Residue changes in a nanobody designed against an HxlR family regulator

The starting design is a 124-residue nanobody (VHH) that sits against a largely helical surface of its target, a bacterial transcriptional regulator of the HxlR family. All structures and outcomes here are computed predictions, and none has been checked by experiment.

Target sequence: MCRPPAVVVLSELPGRPCSIAAALEVVGDRWALLAVREVHLGAHRFSDVLAGTGAPRDRLAARLKDLVAAGVLERRPYQDAPPRSDHHLTEAGRELVPVLAALRTWGRRWAVEDEDASTG

Starting design: DVQLVESGGGLVQPGGSLRLSCAYSGSISGIIFMDWYRQAPGKERELVAGIFAGSTDYADSTNYADSVKGRFTISRDSAKNTVYLQMNSLKPEDTAVYYCNAEVDRGKKYYDYWGQGTQVTVSS

Predicted structure:
């Protein structure tokens, strides 16, 4: 397990220094957490994460780069010629999955219209 | 599409245990969340425990309502297409109809499937 390359210095955060604010420096963009969701669901290649998130291509590319730099994701080679890599959760990334589950629980109660079970 | 059938409910004394089962069948690919909810008379349906399904590379993530943490355990057996809720140290306030729920991704469409429920009654 590689140590995350970036550590947020709490005393340098604007306002109240807290670990919530530090976490948001890493994942406070919605595309960041949605990318983690897609990787957890099995999307490893850029194009699969792009399809699952619906993010603009350039925005997703930047978010994936940032998540790798923060040690949330890691790139793994899957092809040698030409060299190609895809994205996988690190230990730090896997620890965000319960956060996504909590966000989903809140969203389902407070942010989504209640709909009957789909017929199809 | 997806059919969910709960079983295992019944009458049990306080402090007792029950194991609920939810068998899922049909077009089961794309299930993202598998949850147990409960609804007591006159109350809103509430989440009890849930599974955020992982791909073959990642373990499932489980979560629990505060009122059941340490007493209830959710699990699944993918070979049997079944989700379980092991309920220990049952209390009268756990009395409710328990529902299995699956949230399924069909590309850009959200689908939400519910079972018919199974009654759990905790009574002295």
């Amino acid at each position: 397990m590689c140590r995350p390359p970036a550590v947020v210095v709490l005393s340098e955060l604007p306002g109240r220094p807290c670990s919530i604010a530090a976490a948001l420096e890493v994942v406070g963009d919605r595309w960041a957490l949605l990318a983690v969701r897609e990787v957890h669901l099995g999307a490893h290649r850029f194009s699969d994460v792009l399809a699952g998130t619906g993010a603009p291509r350039d925005r997703l590319a930047a978010r994936l780069k940032d998540l790798v730099a923060a040690g949330v994701l890691e790139r793994r080679p899957y092809q040698d010629a030409p060299p190609r890599s895809d994205h996988h959760l690190t230990e730090a990334g896997r620890e965000l999955v319960p956060v996504l589950a909590a966000l989903r629980t809140w969203g389902r109660r407070w942010a989504v219209e209640d709909e009957d079970a789909s017929t199809g | 599409d997806v059919q969910l059938v709960e079983s295992g409910g019944g009458l049990v004394q306080p402090g007792g245990s029950l194991r609920l089962s939810c068998a899922y069948s049909g077009s089961i690919s794309g299930i993202i969340f598998m949850d147990w909810y409960r609804q007591a008379p006159g109350k809103e349906r509430e989440l009890v425990a849930g599974i955020f399904a992982g791909s073959t590379d990642y373990a499932d993530s489980t979560n629990y309502a505060d009122s059941v943490k340490g007493r209830f355990t959710i699990s699944r057996d993918s070979a049997k297409n079944t989700v379980y809720l092991q309920m220990n140290s049952l209390k009268p306030e756990d009395t409710a109809v328990y529902y299995c729920n699956a949230e399924v991704d069909r590309g850009k469409k959200y689908y939400d499937y519910w079972g018919q429920g199974t009654q759990v009654t905790v009574s002295s």

Numbering is sequential along each chain and follows no antibody scheme. In the binder's CDR2 loop, Phe52 lies against target His40, Leu41, Val97, Leu100 and Ala101, while binder Tyr58 covers a neighbouring patch around target His44 and Leu89. A second region is charged: binder Asp35 and Glu103 form salt bridges with target Arg104 and Arg108, and binder Asp112 also pairs with the latter.

The first candidate is F52M+A53M. Binder Phe52 occupies the mostly nonpolar patch just described, and binder Ala53 hydrogen bonds through its backbone to target His40. Computed binding goes down. Met52 reaches only target His40 and Leu100, and although Met53 keeps the backbone bond, binder Asp57 loses its hydrogen bond to target His44. Poorer coverage of the patch is a plausible cause, but this pair does not separate the two changes.

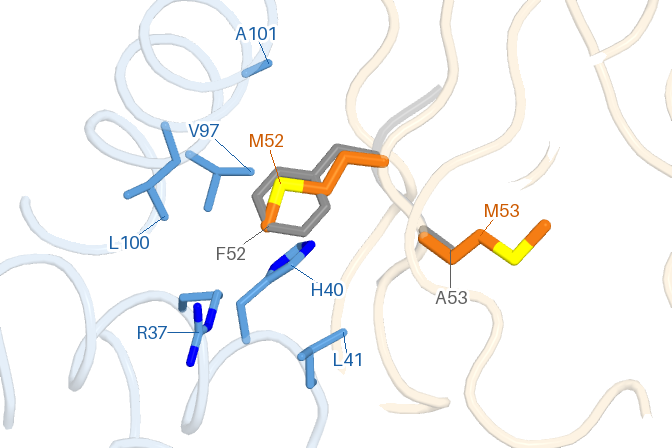
F52M+A53M near target His40, Leu41, Val97 and Leu100, with old side chains gray, new ones orange and target residues blue. In every panel, a dashed line is a polar contact in that particular model; the description keeps to bonds found in a majority of the models.

F52M alone replaces the same ring, which spans target His40, Leu41, Val97, Leu100 and Ala101. The candidate scores below the working design, still the starting sequence. Met52 retains only target His40. Binder Ser55 changes how it bonds to that histidine's backbone, and binder Asp35 loses its salt bridge to target Arg108. The methionine is thus unfavourable by itself, probably because a flexible chain fits this surface less well than a flat ring.

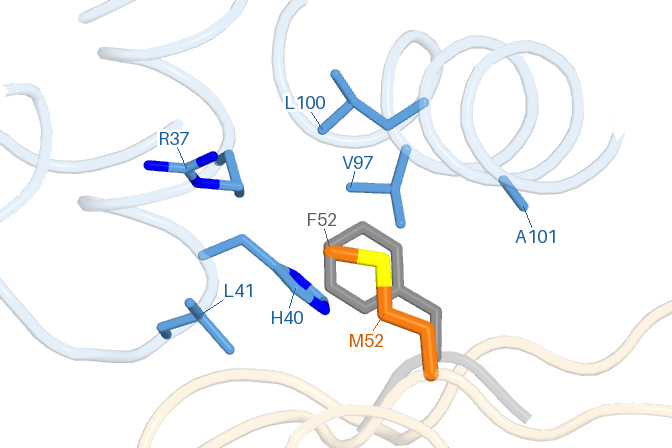
F52M with target Arg37, His40, Leu41, Val97, Leu100 and Ala101.

N101Y enlarges a CDR3 residue that hydrogen bonds to target Arg108. Predicted binding is essentially unchanged. Tyr101 also bonds to the arginine and rests against it, but the salt bridge from binder Asp35 to that arginine disappears. The gain and the loss may cancel.

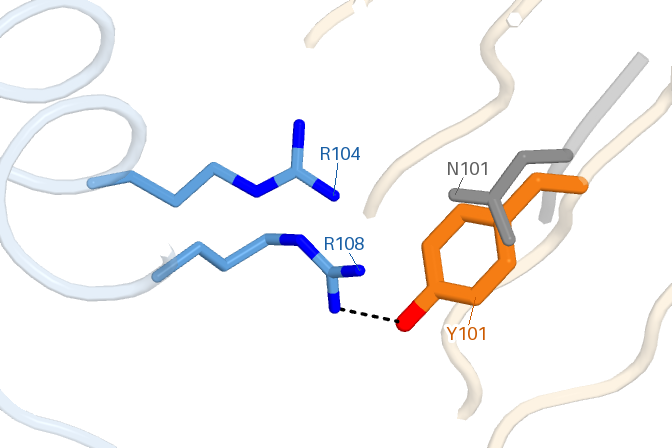
N101Y beside target Arg104 and Arg108.

In Y111L, the residue replaced is a CDR3 tyrosine with no consistent target contact. The candidate scores about level with the working design. Leu111 only grazes target Ser118, and binder Glu103 gains packing against target Arg108. The position seems too peripheral for this exchange to matter.

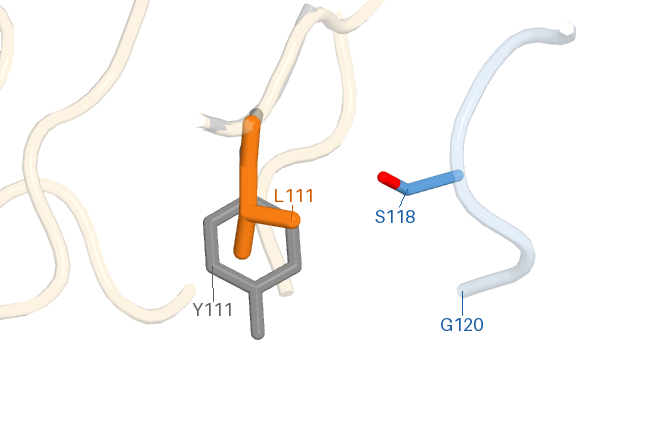
Y111L with target Ser118 and Gly120.

F52W+D112W puts tryptophan in place of both the binder's phenylalanine on the nonpolar patch and its aspartate paired with target Arg108. Predicted binding is reduced. Trp52 reaches target Arg37 but leaves Ala101, and Trp112 trades the salt bridge for packing against target Arg108 and Ala117. Binder Ile32 parts from target Leu41, and the hydrogen bonds from binder Ala53 and Asp57 to target His40 and His44 are lost. The larger ring may displace CDR2, though either change could be responsible.

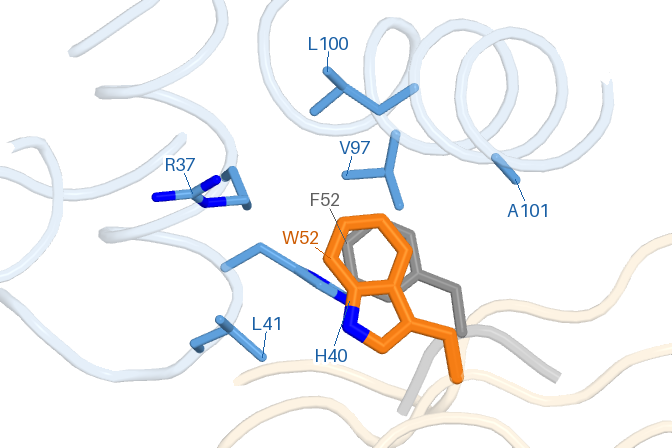
F52W among target Arg37, His40, Leu41, Val97, Leu100 and Ala101.

A53E+D112T adds a negative charge where the binder's backbone bonds to target His40 and removes one that pairs with target Arg108. Computed binding goes down sharply. The binder can no longer be placed reliably on the target, so there are no contacts to explain the drop or assign it to either change.

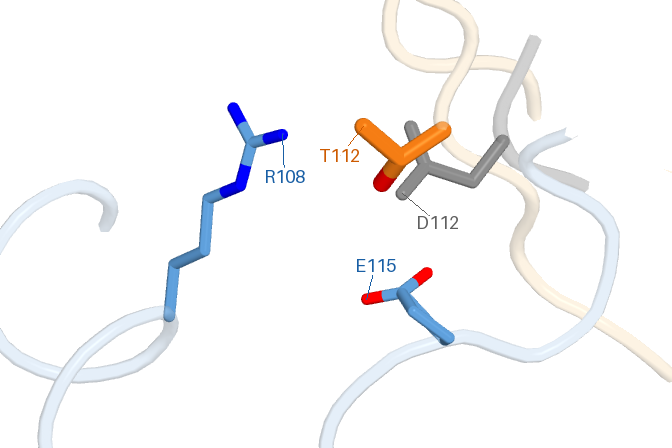
D112T, one of the two changes, with target Arg108 and Glu115.

S55T adds a methyl group to binder Ser55, whose backbone hydrogen bonds to the backbone of target His40. This candidate is predicted to bind about as well as the working design. Thr55 leans on target Leu41 instead of making that bond, and binder Tyr37 loses a hydrogen bond to target Arg108. New nonpolar contact may offset the polar losses.

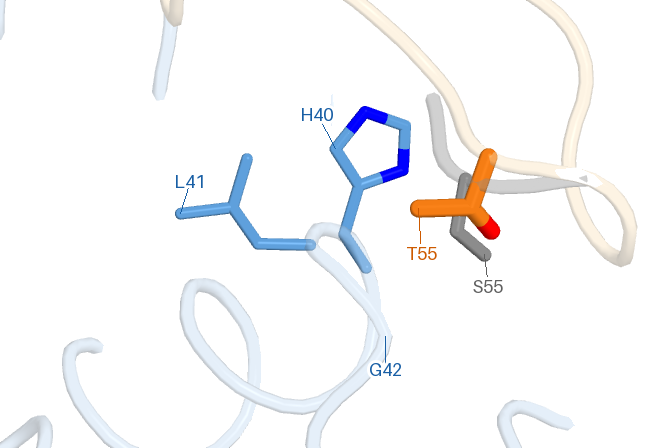
S55T next to target His40, Leu41 and Gly42.

G54F places a ring on a CDR2 glycine that only brushes target His40. The result scores below the working design. Phe54 finds no lasting partner, binder Ala53 and Ser55 lose their backbone bonds to target His40, and binder Phe52 lifts away from target Leu41. Glycine probably allows a loop shape that phenylalanine disturbs.

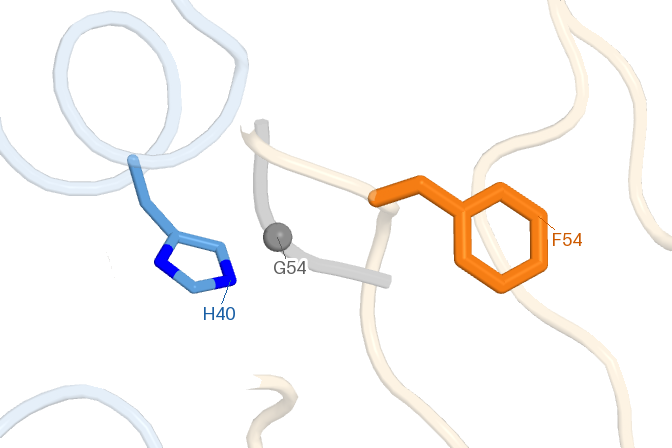
G54F with target His40.

A53L+Y113P alters binder Ala53, with its backbone bond to target His40, and binder Tyr113, which has only a glancing contact with target Gly120. Predicted binding is improved, and this candidate becomes the working design. Leu53 keeps the backbone bond, Pro113 has no regular contact with the target, and binder Glu103 gains packing against target Arg108. An indirect effect on loop shape is possible, but neither change can be credited alone.

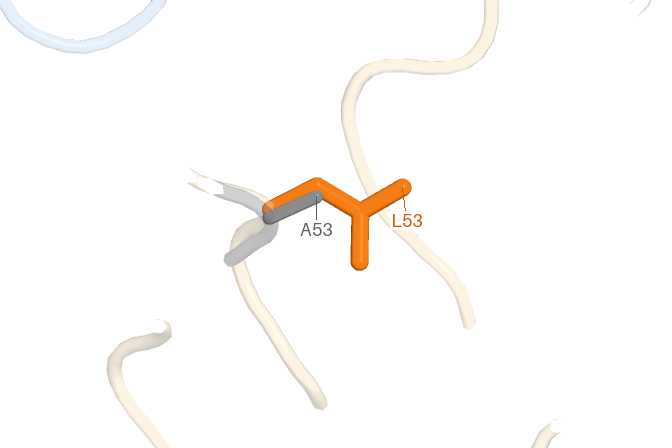
A53L, with no target residue close enough to be drawn.

L53I swaps the new leucine, bonded through its backbone to target His40, for its isomer. Computed binding holds about steady, and Leu53 stays. Ile53 makes the same bond, which suggests that the branching of this side chain matters little to a contact made by the main chain.

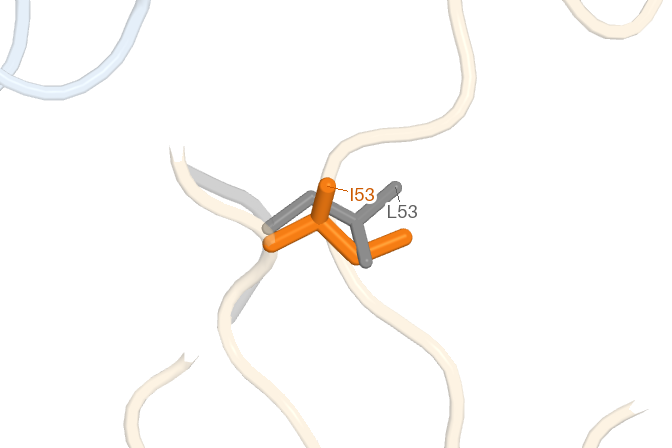
L53I, with no target residue within drawing distance.

F33G removes a CDR1 ring that rests on target Arg104. Computed binding goes up, and the change joins A53L+Y113P in the working design. Gly33 hardly reaches the arginine, but binder Phe52 now packs against it, and binder Asn63 gains a hydrogen bond to target Thr105. Removing the bulk may let neighbouring residues settle closer to the target helix.

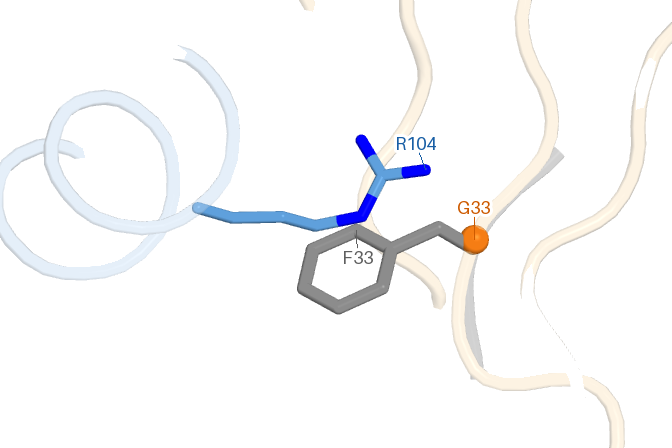
F33G beside target Arg104.

F52I puts a branched aliphatic chain in place of the binder ring that now touches target His40, Val97, Leu100, Ala101 and Arg104. The candidate scores far below the working design. Ile52 keeps the last three partners but misses His40 and Val97. The backbone bond to target His40 passes from binder Leu53 to Ala59, and binder Ile32 loses target Leu41. Isoleucine seems unable to span the patch, and CDR2 appears to shift in response.

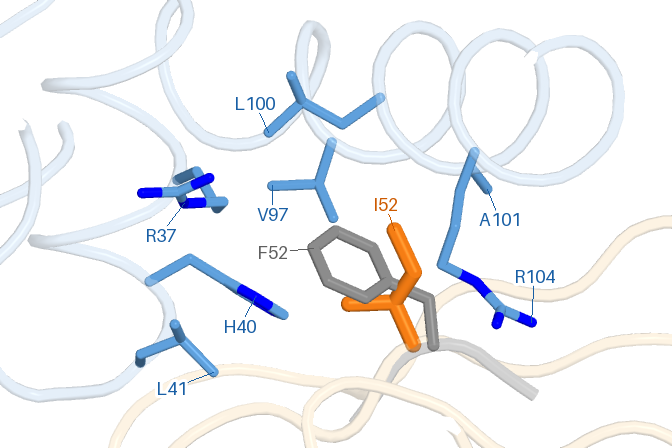
F52I with target His40, Val97, Leu100, Ala101 and Arg104.

G33L+Y58E changes binder Gly33, in marginal contact with target Arg104, and binder Tyr58, which lies against target Val39, His40, His44, Leu89 and Arg94 and hydrogen bonds to the Leu89 backbone. Predicted binding is greatly reduced, and no dependable arrangement of the complex emerges. Losing so well embedded a tyrosine is a likely cause, although renewed bulk at binder position 33 may contribute.

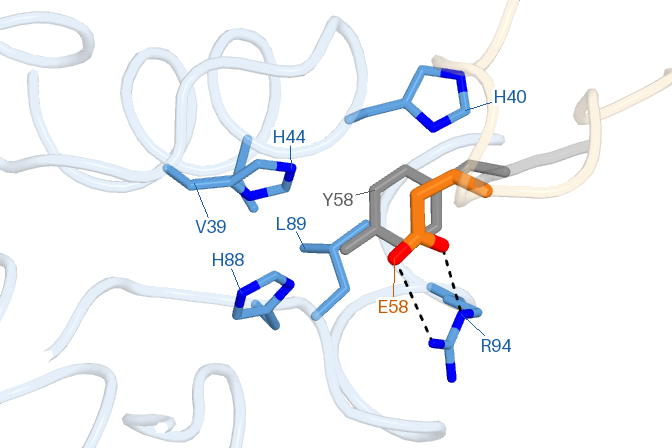
Y58E among target Val39, His40, His44, His88, Leu89 and Arg94.

G33L+F52G adds the same leucine at the edge of target Arg104 and removes the binder ring that stretches from target His40 to that arginine. This candidate is predicted to bind far worse. Its position on the target is too uncertain for contacts to be read. The leucine presumably cannot make up for the missing ring, though the two effects are not separated.

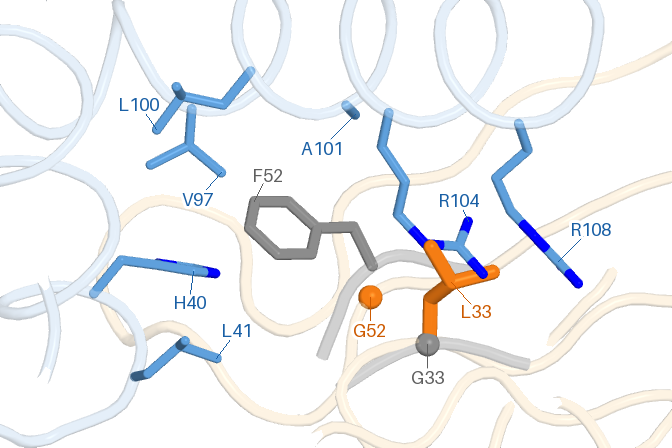
G33L+F52G laid onto the earlier design's pose, with target His40, Val97, Leu100, Arg104 and Arg108.

P113E replaces the binder's CDR3 proline, which has no persistent partner on the target. Computed binding goes down. Glu113 has no such partner either, and binder Glu103 even gains a salt bridge to target Arg108, so the contacts do not explain the result. Proline may help by restraining the loop, or the added charge may be unfavourable.

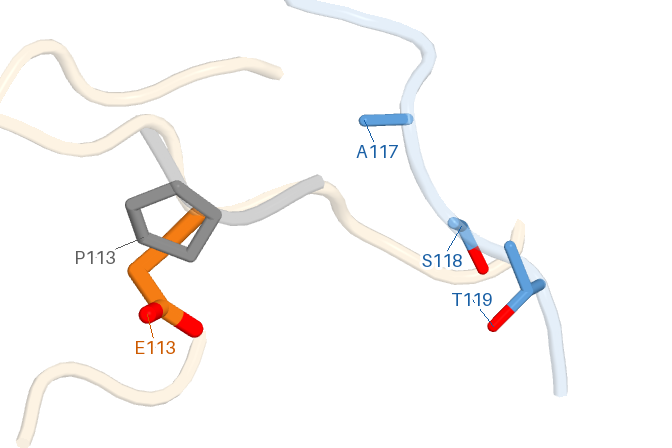
P113E with target Ala117, Ser118 and Thr119.

F52Y adds a hydroxyl to the binder ring seated on target His40, Val97, Leu100, Ala101 and Arg104. Predicted binding is reduced by a large margin. Tyr52 touches all the same residues, but the backbone bond to target His40 again moves from binder Leu53 to Ala59. The hydroxyl may be hard to accommodate in a close, mostly nonpolar site, forcing the loop to adjust.

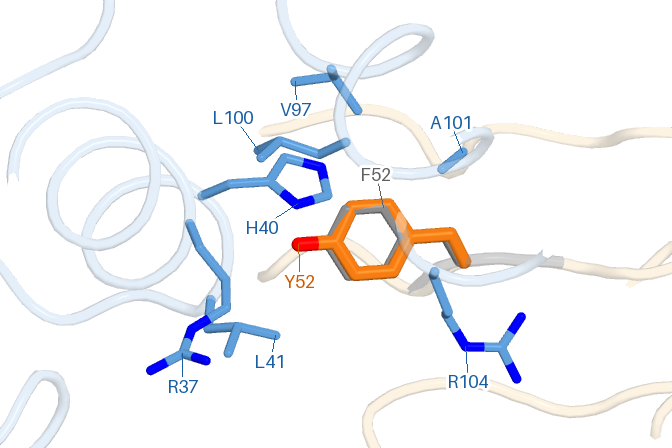
F52Y against target His40, Val97, Leu100, Ala101 and Arg104.

D112T, now on its own, exchanges the binder aspartate that forms a salt bridge with target Arg108 for a small neutral residue. The candidate scores above the working design and replaces it. Thr112 makes only faint contact with target Arg108 and Glu115, which does not by itself explain the gain. One possibility is relief of repulsion from the target's acidic stretch around Glu115. The result also casts suspicion on the glutamate in A53E+D112T, although that pair was made in a different background.

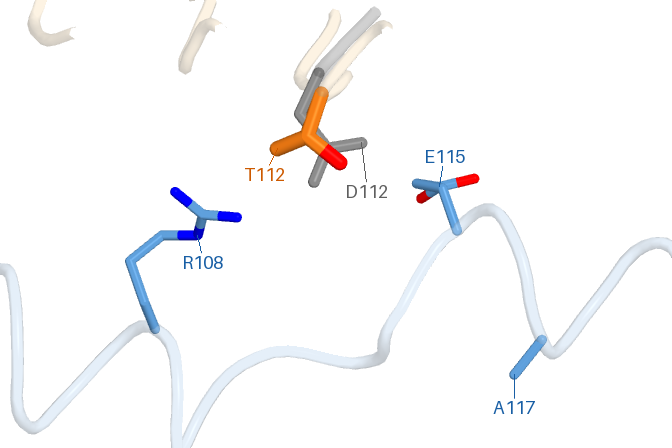
D112T near target Arg108, Glu115 and Ala117.

The best design overall carries F33G+A53L+D112T+Y113P. It is predicted to bind far better than the starting design, and its interface is modelled with confidence.

Final design: DVQLVESGGGLVQPGGSLRLSCAYSGSISGIIGMDWYRQAPGKERELVAGIFLGSTDYADSTNYADSVKGRFTISRDSAKNTVYLQMNSLKPEDTAVYYCNAEVDRGKKYYTPWGQGTQVTVSS

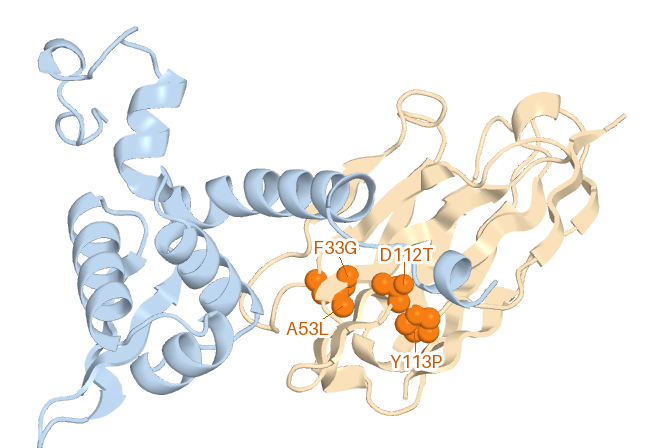
The whole final complex, with the target pale blue, the binder pale orange and side chains that differ from the start as orange spheres.

Against this target, the predictions favor an interface built on CDR2. Binder position 52 is best served by phenylalanine, lying across target His40, Val97, Leu100, Ala101 and Arg104. Methionine, isoleucine and tyrosine each lower computed binding, as do pairs containing tryptophan or glycine there. Binder Tyr58 supplies aromatic packing and a hydrogen bond at target Leu89, though it is never changed alone. Between them, the favored loop has leucine or isoleucine at 53 and glycine at 54. In the final model, the backbones of binder residues 53 and 55 bond to target His40, and binder Asp57 bonds to target His44.

The target's Arg104 and Arg108 are met by acidic and polar side chains, namely binder Asp35, Glu103 and Asn101. Around them, binder Asn63 bonds to target Thr105, binder Tyr110 rests on target Val112, and binder Arg45 and Trp114 engage target Asp116. The predictions also favor glycine over phenylalanine at binder position 33, threonine over aspartate at 112 and proline over glutamate at 113, so a direct contact is not always worth keeping. They disfavor replacing binder Phe52, adding bulk at 54 and, less certainly, placing glutamate at 53 or 58.